Good afternoon. The target was a bacterial cupin domain-containing protein; cupins are known for their compact beta-barrel fold. The binder was an antibody Fv, a heavy variable domain paired with a light one. The prefixes H: and L: mark binder residues, and a residue without a prefix belongs to the target. Numbering ran straight along each chain as shown, not by an antibody scheme.

Target sequence: MKHAHFPDVDGIDALALGLQGAEKMKVKLLSENSVCLELEPGGSSPDHNHEDKERLVVMSGAGEFKTHEGRRPLQPCDFIEFEADEQHQIINTGDEPLVLMCFRNQQ

Starting sequence of the binder, heavy and light chains: VH: EVQLQQSGTVLARPGTSVKMSCKASGYDFTSGSIHWVKQRPGQGLEWIGSIYPRKGITNYKQKFKGKAKLTAVTSASTAYMEVNSLTNEDSAVYYCTRKEFLDLFKYWGQGTLVTVSA VL: DIQMTQTTSSLSASLGDRVTIGCRASQDIYIRVNWYQQKPDGAVRLLIYYASFLRSGVPSRFSGSGSGTHFSLTISNLEQEDIGTYFCHQFHSLHRTFGSGTKLEIK

The two are predicted to dock like this:
């Protein structure tokens, strides 16, 4: 069993974890397949793809996600699923931190 | 129940080739790369290279370029490694493992023992 | 390639002991180090990821520490099942490298 209150978990600079292209983004490692992403206003994830499916839930804040089809808004309680190799980027277009839970891997 | 099942022990003569398999189950085989690791008797683990089945992209440690060839057959959920021009230095256990989120090698095959002798 | 050095090739310790296994990277890799255990039968198991995060299901007597170039794995209250060889592993570069391993034997 694993339990964490993610506001109390220390964030690691995304660049220090090797996420090149990230801006004003921290990553909180919660488990082997679950992290919390925090983007400061104007911050963004890399514009990237990866080998596994990614599921995101917006916990707080506002922003957009970008795919090859364009940009779409994000708001709290949104669920987003990106497929393997699907190019995507998360962007904080708001004035407050954008906080997302990120889940990867199938058991 | 991610599982990686590797092919059986190979006894080979010097100068020949061996092709071994790593059959995956319990996940979408096209998701995530398969990595191969060599372990000579009494020695440590040595990374050989990787293959990403969805795109067929391979990466090799320099010393294994031209020595090892990684392929995958997605319809069979199986990755393959062929090692050519066998010498005694190729006698080893070879493992496959899947790269997970956060660059973790959580699931490993049981290993394939290759013995090269005259 | 980034070299991972484990200067101690084998350790002998008694049940209940506290043991520490060291690992040094040839360059700054921040915390991009995992620790693996290989049982005597050859089975390999992930213990610690990102230098200090414990994999779910691994006993809490295992811990990891370090950043930059120096890393360590500590086993407290050594148990018979802890017999095996312990490898550090860097994933800072695309070409992964393992330490040479430290074999742990129970007195």
């Amino acid at each position: 069993m694993k339990h964490a209150h993610f506001p109390d978990v220390d964030g690691i600079d995304a660049l220090a974890l090797g996420l090149q292209g990230a801006e004003k983004m921290k990553v909180k490692l919660l488990s082997e397949n679950s992290v919390c992403l925090e983007l400061e206003p104007g911050g963004s994830s890399p514009d990237h793809n990866h080998e596994d499916k990614e599921r995101l839930v917006v916990m707080s804040g506002a922003g957009e996600f970008k795919t090859h089809e364009g940009r779409r808004p994000l708001q709290p309680c949104d669920f987003i699923e990106f497929e393997a190799d699907e190019q995507h980027q998360i962007i904080n277009t708001g004035d407050e931190p954008l906080v997302l839970m990120c889940f990867r891997n199938q058991q | 129940e991610v599982q990686l099942q590797q092919s059986g022990t190979v006894l080979a003569r010097p100068g020949t080739s061996v092709k071994m398999s790593c059959k995956a189950s319990g996940y979408d085989f096209t998701s995530g790369s398969i990595h191969w690791v060599k372990q000579r008797p009494g020695q440590g683990l040595e990374w050989i290279g990787s293959i990403y089945p969805r795109k067929g992209i391979t990466n090799y440690k320099q010393k294994f370029k031209g020595k090892a060839k990684l392929t995958a057959v997605t319809s069979a959920s199986t990755a393959y490694m062929e090692v050519n021009s066998l010498t005694n230095e190729d006698s080893a256990v070879y493992y496959c493992t899947r790269k997970e989120f956060l660059d973790l090698f959580k699931y490993w095959g049981q290993g394939t023992l290759v013995t090269v002798s005259a | 390639d980034i070299q991972m050095t484990q200067t101690t090739s084998s350790l002998s310790a008694s049940l209940g002991d506290r043991v520490t296994i060291g690992c040094r990277a040839s360059q700054d890799i921040y915390i991009r180090v995992n620790w693996y255990q290989q049982k005597p039968d050859g089975a390999v198991r992930l213990l610690i990821y990102y230098a200090s995060f414990l994999r779910s299901g691994v006993p809490s007597r295992f811990s990891g520490s370090g950043s930059g170039t120096h890393f360590s794995l500590t086993i407290s209250n050594l148990e018979q099942e802890d017999i095996g060889t312990y490898f550090c592993h860097q994933f800072h570069s695309l070409h992964r490298t393992f330490g040479s391993g430290t074999k742990l034997e129970i007195k």

The site had two characters. One side was acidic, with Glu32, Glu51, Asp52 and Asp85 exposed on loops. The other was greasier, formed by Ile12, Leu15, Ala16, Leu17 and Leu29. Lys2 added a positive charge near Glu32, while Asn33, Val35 and Arg104 made a mixed patch.

At the start, the heavy chain mostly faced the acidic side and the light chain covered much of the greasy side. The structures were computed, and each change in binding was a prediction, not a measurement. Whether any of these designs really binds is unknown. Each variant was compared with the parent sequence, meaning the leading design at that moment.

## H:S33R + L:S56D

The first variant carried H:S33R in CDR-H1 and L:S56D in CDR-L2. Together they were expected to help, and the variant became the parent sequence.

H:Ser33 had hydrogen-bonded to Glu51 through both its side chain and its backbone. H:Arg33 lay against Glu51 and formed a salt bridge with it. L:Ser56 had bonded to Glu32, also through side chain and backbone. L:Asp56 kept the backbone bond and gained a salt bridge with Lys2, although its negative charge sat close to Glu32. Elsewhere, H:Lys106 gained a salt bridge with Glu32. The new charge pairs probably contributed, but the two replacements were not separated.

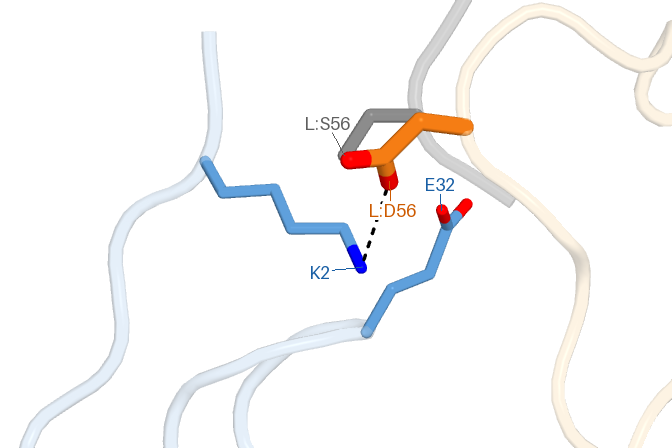
Close-up of L:S56D near Lys2 and Glu32, with the old side chain in gray, the new one in orange and the target's residues in blue. Only one of the repeated predictions is pictured each time, with dashes for its possible hydrogen bonds; a bond that most other predictions lack is treated as absent in the text.

## L:Y49G

Next came L:Y49G, at a framework position beside CDR-L2. Predicted affinity decreased greatly, so the parent sequence stayed.

L:Tyr49 had rested against Glu32. With glycine, the model gave no placement of the complex that could be trusted, so no new contacts can be read. Glycine has no side chain to cover Glu32, and that loss of bulk is a likely reason for the drop.

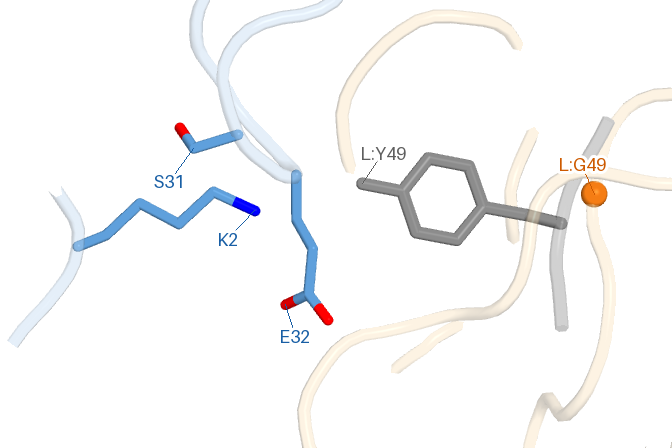
Close-up of L:Y49G, with Lys2, Ser31 and Glu32 of the target drawn.

## H:F101H

The next replacement was H:F101H, in CDR-H3. This variant was a far poorer predicted binder, and it was set aside.

H:Phe101 had covered Asn33, Val35 and Arg104. The histidine variant had no reliable predicted pose, so its contacts remain unknown. Histidine is also aromatic, but it is smaller and more polar than phenylalanine. The patch around Val35 may have needed the greasier ring.

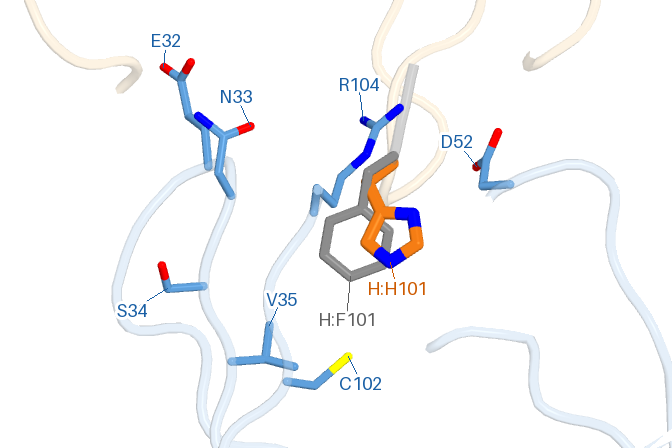
Close-up of H:F101H, with target residues including Asn33, Val35 and Arg104 drawn.

## L:Y30W

In CDR-L1, the variant carried L:Y30W. It was expected to be a much weaker binder, and the parent sequence was unchanged.

L:Tyr30 had sat against Leu15 and Ala16. Tryptophan is aromatic too, but larger, and the model could not place this variant with confidence. The added bulk may have been hard to fit here, though without a dependable pose that is only an inference.

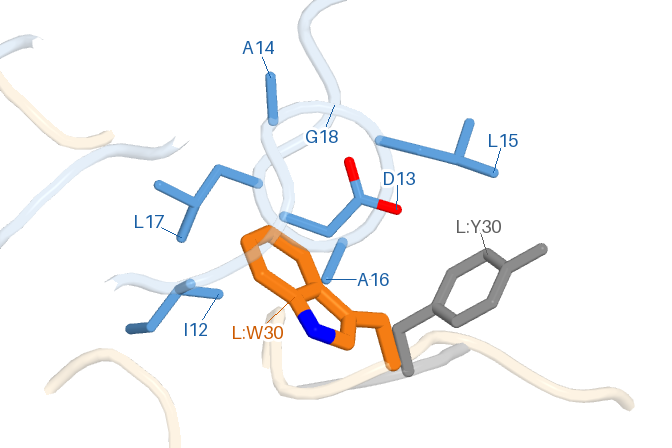
Close-up of L:Y30W laid onto the earlier design's pose, with target residues including Leu15, Ala16 and Leu17 drawn.

## H:Y52A + L:F53S

This variant joined H:Y52A in CDR-H2 to L:F53S in CDR-L2. The pair was expected to hurt, and it was not carried forward.

H:Tyr52 had touched Glu51 and Asp85 and hydrogen-bonded to Asp85. H:Ala52 kept only the contact with Glu51. L:Phe53 had covered Ile12 and Leu29, whereas L:Ser53 made only a faint contact with Leu29. The backbone bond between H:Gly32 and Glu51 also disappeared. Both new side chains were smaller and gave up contact, which plausibly explains the result. Their separate shares are unknown.

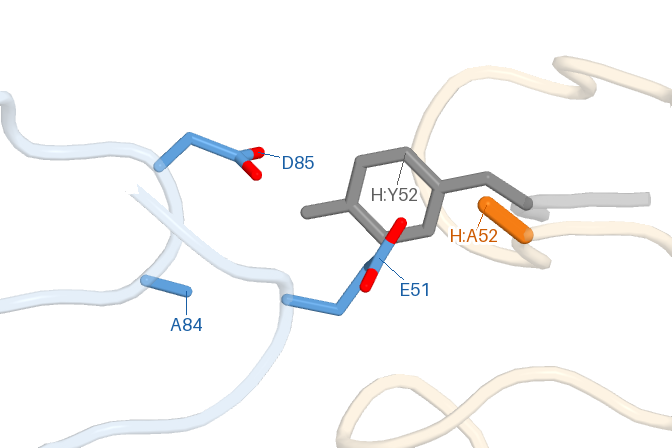
Close-up of H:Y52A, with Glu51, Ala84 and Asp85 of the target drawn.

## L:R32Q

The variant here was L:R32Q, in CDR-L1. Predicted affinity increased, and glutamine entered the parent sequence.

The side chain of L:Arg32 had hydrogen-bonded to the backbone of Leu15 and lain against Leu17 and Gly18. The side chain of L:Gln32 bonded instead to the backbone of Ala16 and still touched Leu17. Nearby, the side chain of L:Tyr50 gained a bond to the backbone of Leu17. Glutamine is polar but uncharged, so it may have kept a hydrogen bond without placing a full charge beside a largely greasy surface.

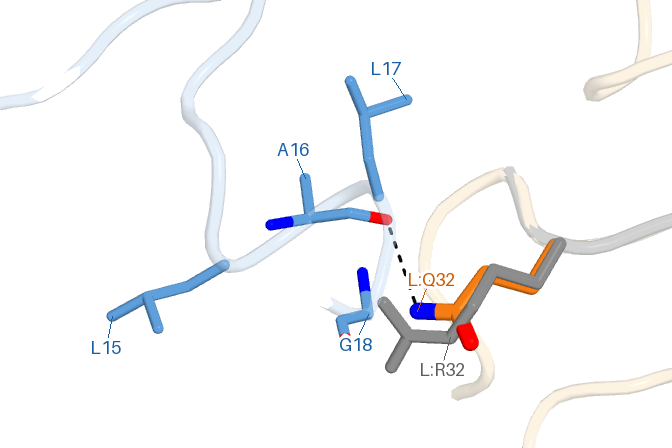
Close-up of L:R32Q, with Leu15, Ala16, Leu17 and Gly18 of the target drawn.

## H:G32N + H:K106N

Two heavy-chain replacements came together: H:G32N in CDR-H1 and H:K106N in CDR-H3. The variant was far inferior by the computed score, and the parent sequence stood.

H:Gly32 had shared a backbone-to-backbone hydrogen bond with Glu51, and H:Lys106 had formed a salt bridge with Glu32. Neither new contact can be described, because the predicted pose was unreliable. Asparagine carries no charge to pair with Glu32, which may have mattered. This variant alone could not divide the loss between the two positions.

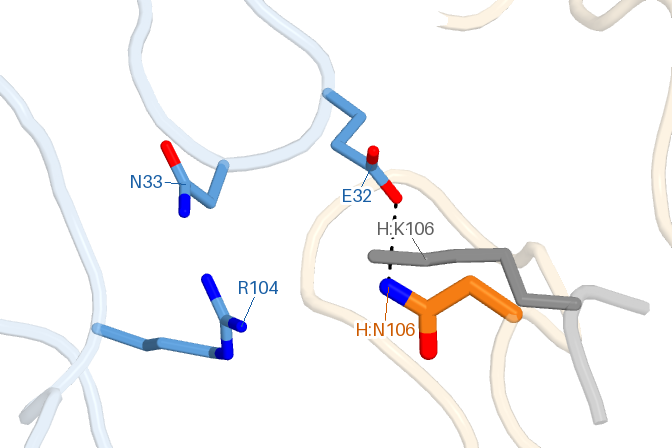
Close-up of H:K106N, with Glu32, Asn33 and Arg104 of the target drawn.

## L:F53R + L:L54V

CDR-L2 then received L:F53R and L:L54V. This was a poorer predicted binder, so neither replacement was kept.

L:Phe53 had covered Ile12 and Leu29; L:Arg53 reached only Leu29. Position L:54 had no steady target contact before or after. Other contacts shifted as well. The side chain of H:Arg54 gained a bond to the backbone of Ala84, while L:Ile31 lost Ile12 and Leu17, and L:Gln32 lost its bond to the backbone of Ala16. A charged arginine probably suited the greasy patch less well than phenylalanine, although the replacements were tested only as a pair.

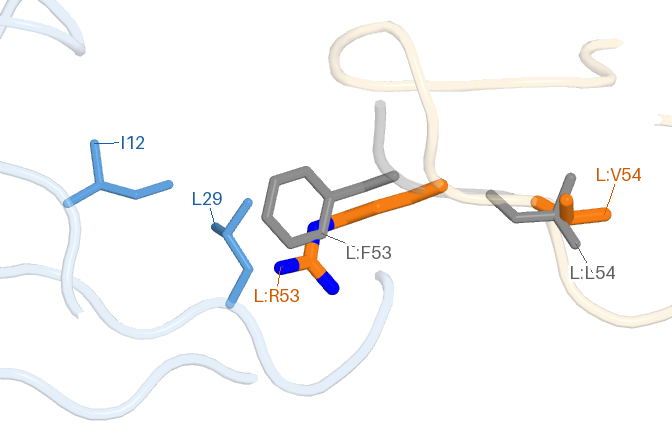
Close-up of L:F53R and L:L54V, with Ile12 and Leu29 of the target drawn.

## L:Y30F + L:F53H

The next variant combined L:Y30F in CDR-L1 with L:F53H in CDR-L2. Together they were expected to hurt, and the parent sequence remained in place.

L:Tyr30 had rested on Ala16. L:Phe30 touched Ile12 and Leu17 as well, so its own contacts broadened. L:His53, however, kept Leu29 and lost Ile12. L:Ile31 also lost Ile12, and the side chain of L:Gln32 moved its bond from the backbone of Ala16 to that of Leu17. The more polar histidine may have been the less suitable part, but the pairing leaves that open.

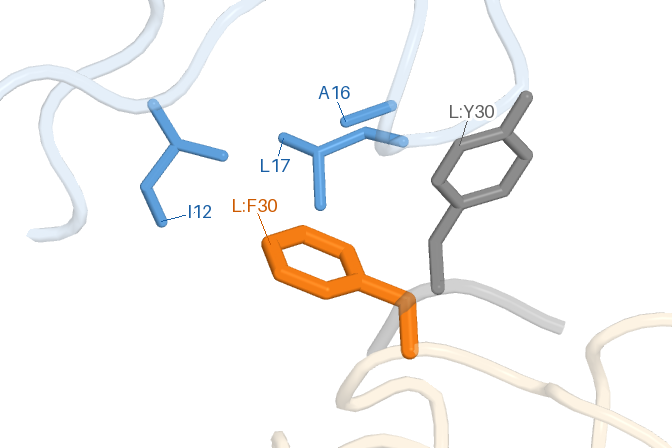
Close-up of L:Y30F, with Ile12, Ala16 and Leu17 of the target drawn.

## H:R33G + H:L102F

Here H:R33G in CDR-H1 accompanied H:L102F in CDR-H3. Predicted affinity fell sharply, and the variant was dropped.

H:Arg33 had lain against Glu51 and paired with its charge. H:Leu102 had touched Leu29 and Glu32. No trustworthy pose was available to show what replaced those contacts. Glycine removed the positive charge facing Glu51, a plausible cause of at least part of the loss. The effect of the larger phenylalanine could not be separated from it.

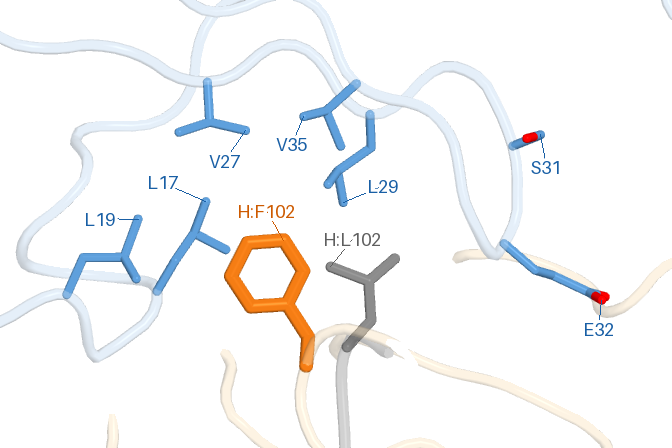
Close-up of H:L102F, with target residues including Leu29, Glu32 and Val35 drawn.

## H:G32H + H:F101R

This variant placed H:G32H in CDR-H1 and H:F101R in CDR-H3. It was expected to be a far weaker binder, and the parent sequence was retained.

H:Gly32 had made its backbone-to-backbone bond with Glu51, while H:Phe101 had covered Asn33, Val35 and Arg104. Again, the model offered no pose firm enough to read. Arginine brought a positive charge close to Arg104, and repulsion may have contributed. The earlier H:F101H variant had also fared far worse on its own, but the share due to H:G32H stayed unresolved.

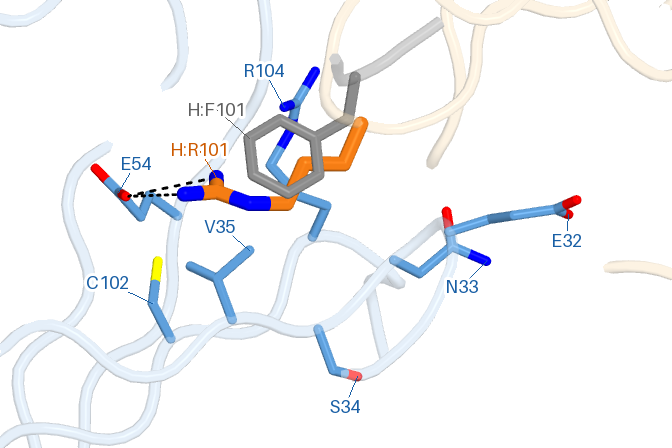
Close-up of H:F101R, with target residues including Asn33, Val35 and Arg104 drawn.

## L:D56Y

A single replacement followed in CDR-L2: L:D56Y. It was expected to hurt severely, and aspartate stayed in the parent sequence.

L:Asp56 had formed a salt bridge with Lys2 and a backbone hydrogen bond to Glu32. L:Tyr56 kept the backbone bond, lay against Met1, and used its side chain to bond to the Met1 backbone. The Lys2 salt bridge was gone. L:Gln32 and L:Tyr50 also lost their bonds to the backbones of Ala16 and Leu17. Losing the charge match with Lys2 is a likely reason, since the new Met1 contacts evidently did not compensate in the prediction.

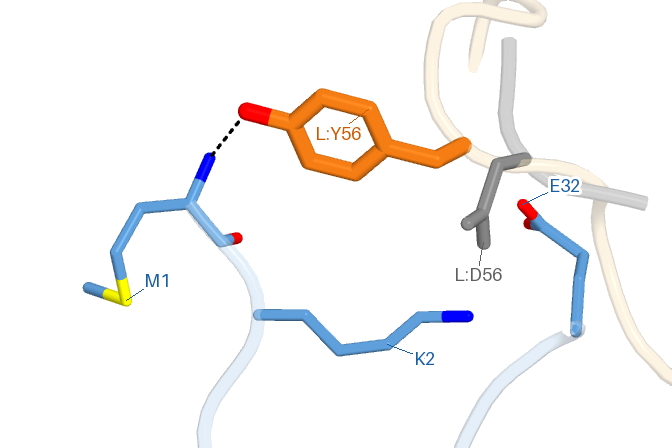
Close-up of L:D56Y, with Met1, Lys2 and Glu32 of the target drawn.

## H:K106N

H:K106N returned, this time as the only replacement. The variant was a far poorer predicted binder, so lysine remained.

H:Lys106 had formed a salt bridge with Glu32. The asparagine variant had no dependable pose. With H:Gly32 untouched, this result showed that H:K106N alone was enough for a large predicted loss. Asparagine is polar but neutral, so the missing positive charge is the simplest explanation.

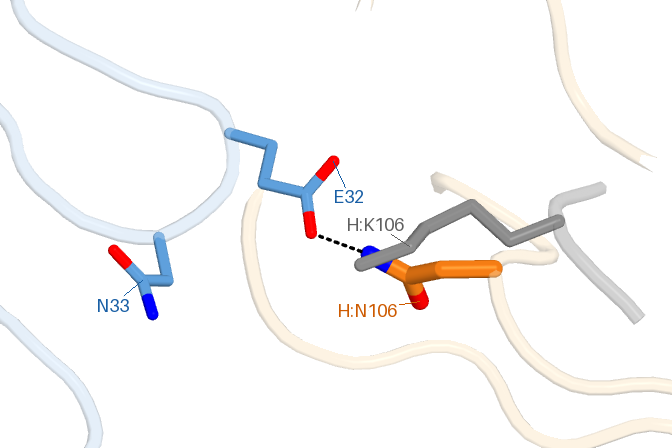
Close-up of H:K106N as a single replacement, with Glu32 and Asn33 of the target drawn.

## H:D103N

Still in CDR-H3, the next variant carried H:D103N. It was superior by the computed score and became the parent sequence.

The contacts do not explain this gain. Neither H:Asp103 nor H:Asn103 touched the target steadily, and two contacts elsewhere were lost: the backbone bond from H:Gly32 to Glu51, and that of H:Leu102 with Leu29. Removing a negative charge from a binder facing an acidic site may have helped, but that remains a tentative inference.

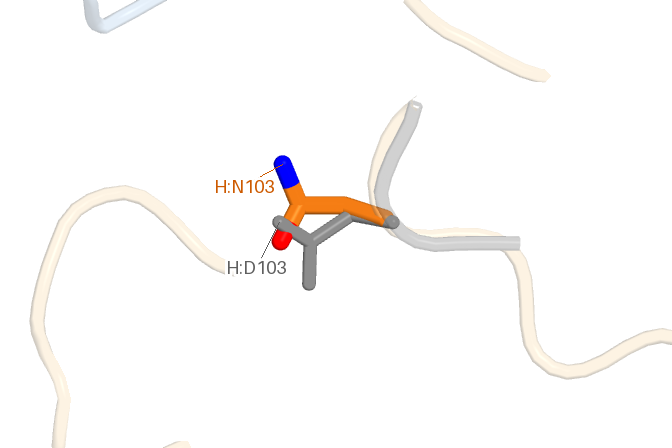
Close-up of H:D103N, where no target residue is close enough to be drawn.

## H:Y27F + H:Y52H

The following variant paired H:Y27F in CDR-H1 with H:Y52H in CDR-H2. The combination was expected to help, and both replacements entered the parent sequence.

H:Tyr27 had made no steady contact, and H:Phe27 only brushed Gln107. H:Tyr52 had touched Glu51 and Asp85 and hydrogen-bonded to Asp85. H:His52 kept the Glu51 contact and the Asp85 bond. H:Ser31 also came to rest on Asp52, and the side chain of H:Arg54 bonded to the backbone of Glu51. Histidine may have suited this acidic corner because it stayed polar enough to hold Asp85, but the gain belonged to the pair.

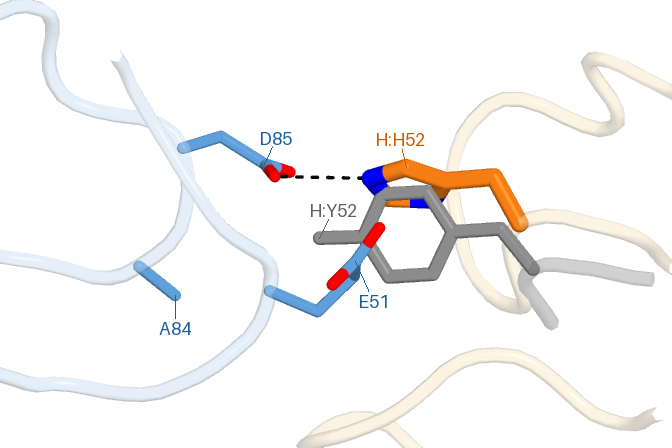
Close-up of H:Y52H, with Glu51, Ala84 and Asp85 of the target drawn.

## H:L104F

The last variant carried H:L104F, in CDR-H3. It was a poorer predicted binder, and leucine stayed.

Both H:Leu104 and H:Phe104 lay against Glu32, so the listed contacts do not account for the drop. The larger aromatic ring may have fitted less comfortably, but the evidence goes no further.

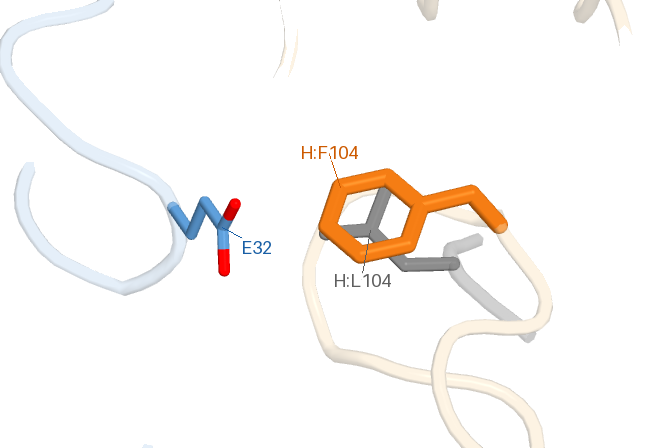
Close-up of H:L104F, with Glu32 of the target drawn.

## What this target wanted

The overall best design was therefore the parent sequence left by H:Y27F + H:Y52H. It was a far better predicted binder than the start, with a confidently modelled interface.

Final sequence of the binder, heavy and light chains: VH: EVQLQQSGTVLARPGTSVKMSCKASGFDFTSGRIHWVKQRPGQGLEWIGSIHPRKGITNYKQKFKGKAKLTAVTSASTAYMEVNSLTNEDSAVYYCTRKEFLNLFKYWGQGTLVTVSA VL: DIQMTQTTSSLSASLGDRVTIGCRASQDIYIQVNWYQQKPDGAVRLLIYYASFLRDGVPSRFSGSGSGTHFSLTISNLEQEDIGTYFCHQFHSLHRTFGSGTKLEIK

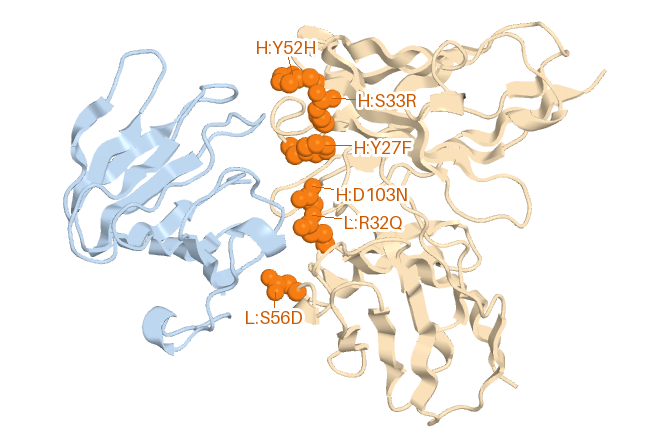
The whole final complex, with the target in pale blue, the binder in pale orange and the side chains that differ from the start as orange spheres.

On the acidic side, the predictions favored positive charge at H:106, where lysine met Glu32 and neutral asparagine alone brought a large loss. Arginine at H:33 also looked favorable near Glu51, although it was gained and removed only alongside other replacements. At H:52, a side chain able to hydrogen-bond to Asp85 seemed preferable to alanine, again with the doubt that comes from paired tests.

At H:101, the predictions favored phenylalanine over histidine, and probably over arginine. H:104 favored leucine over phenylalanine, and H:103 favored asparagine over aspartate, both without a clear explanation in the contacts.

On the light chain, L:53 appeared to want a greasy aromatic side chain against Ile12 and Leu29. Serine, arginine and histidine all accompanied losses there, though never alone. L:49 needed more than glycine, and L:30 disfavored tryptophan. L:32 favored neutral, polar glutamine over arginine, while L:56 favored aspartate over tyrosine, in keeping with its link to Lys2.

The broad advice from these predictions was to match the acidic loops with positive or hydrogen-bonding groups, keep greasy side chains on the greasy patches, and avoid stripping away side chains that cover the target. Extra contacts alone were no guarantee of a better prediction.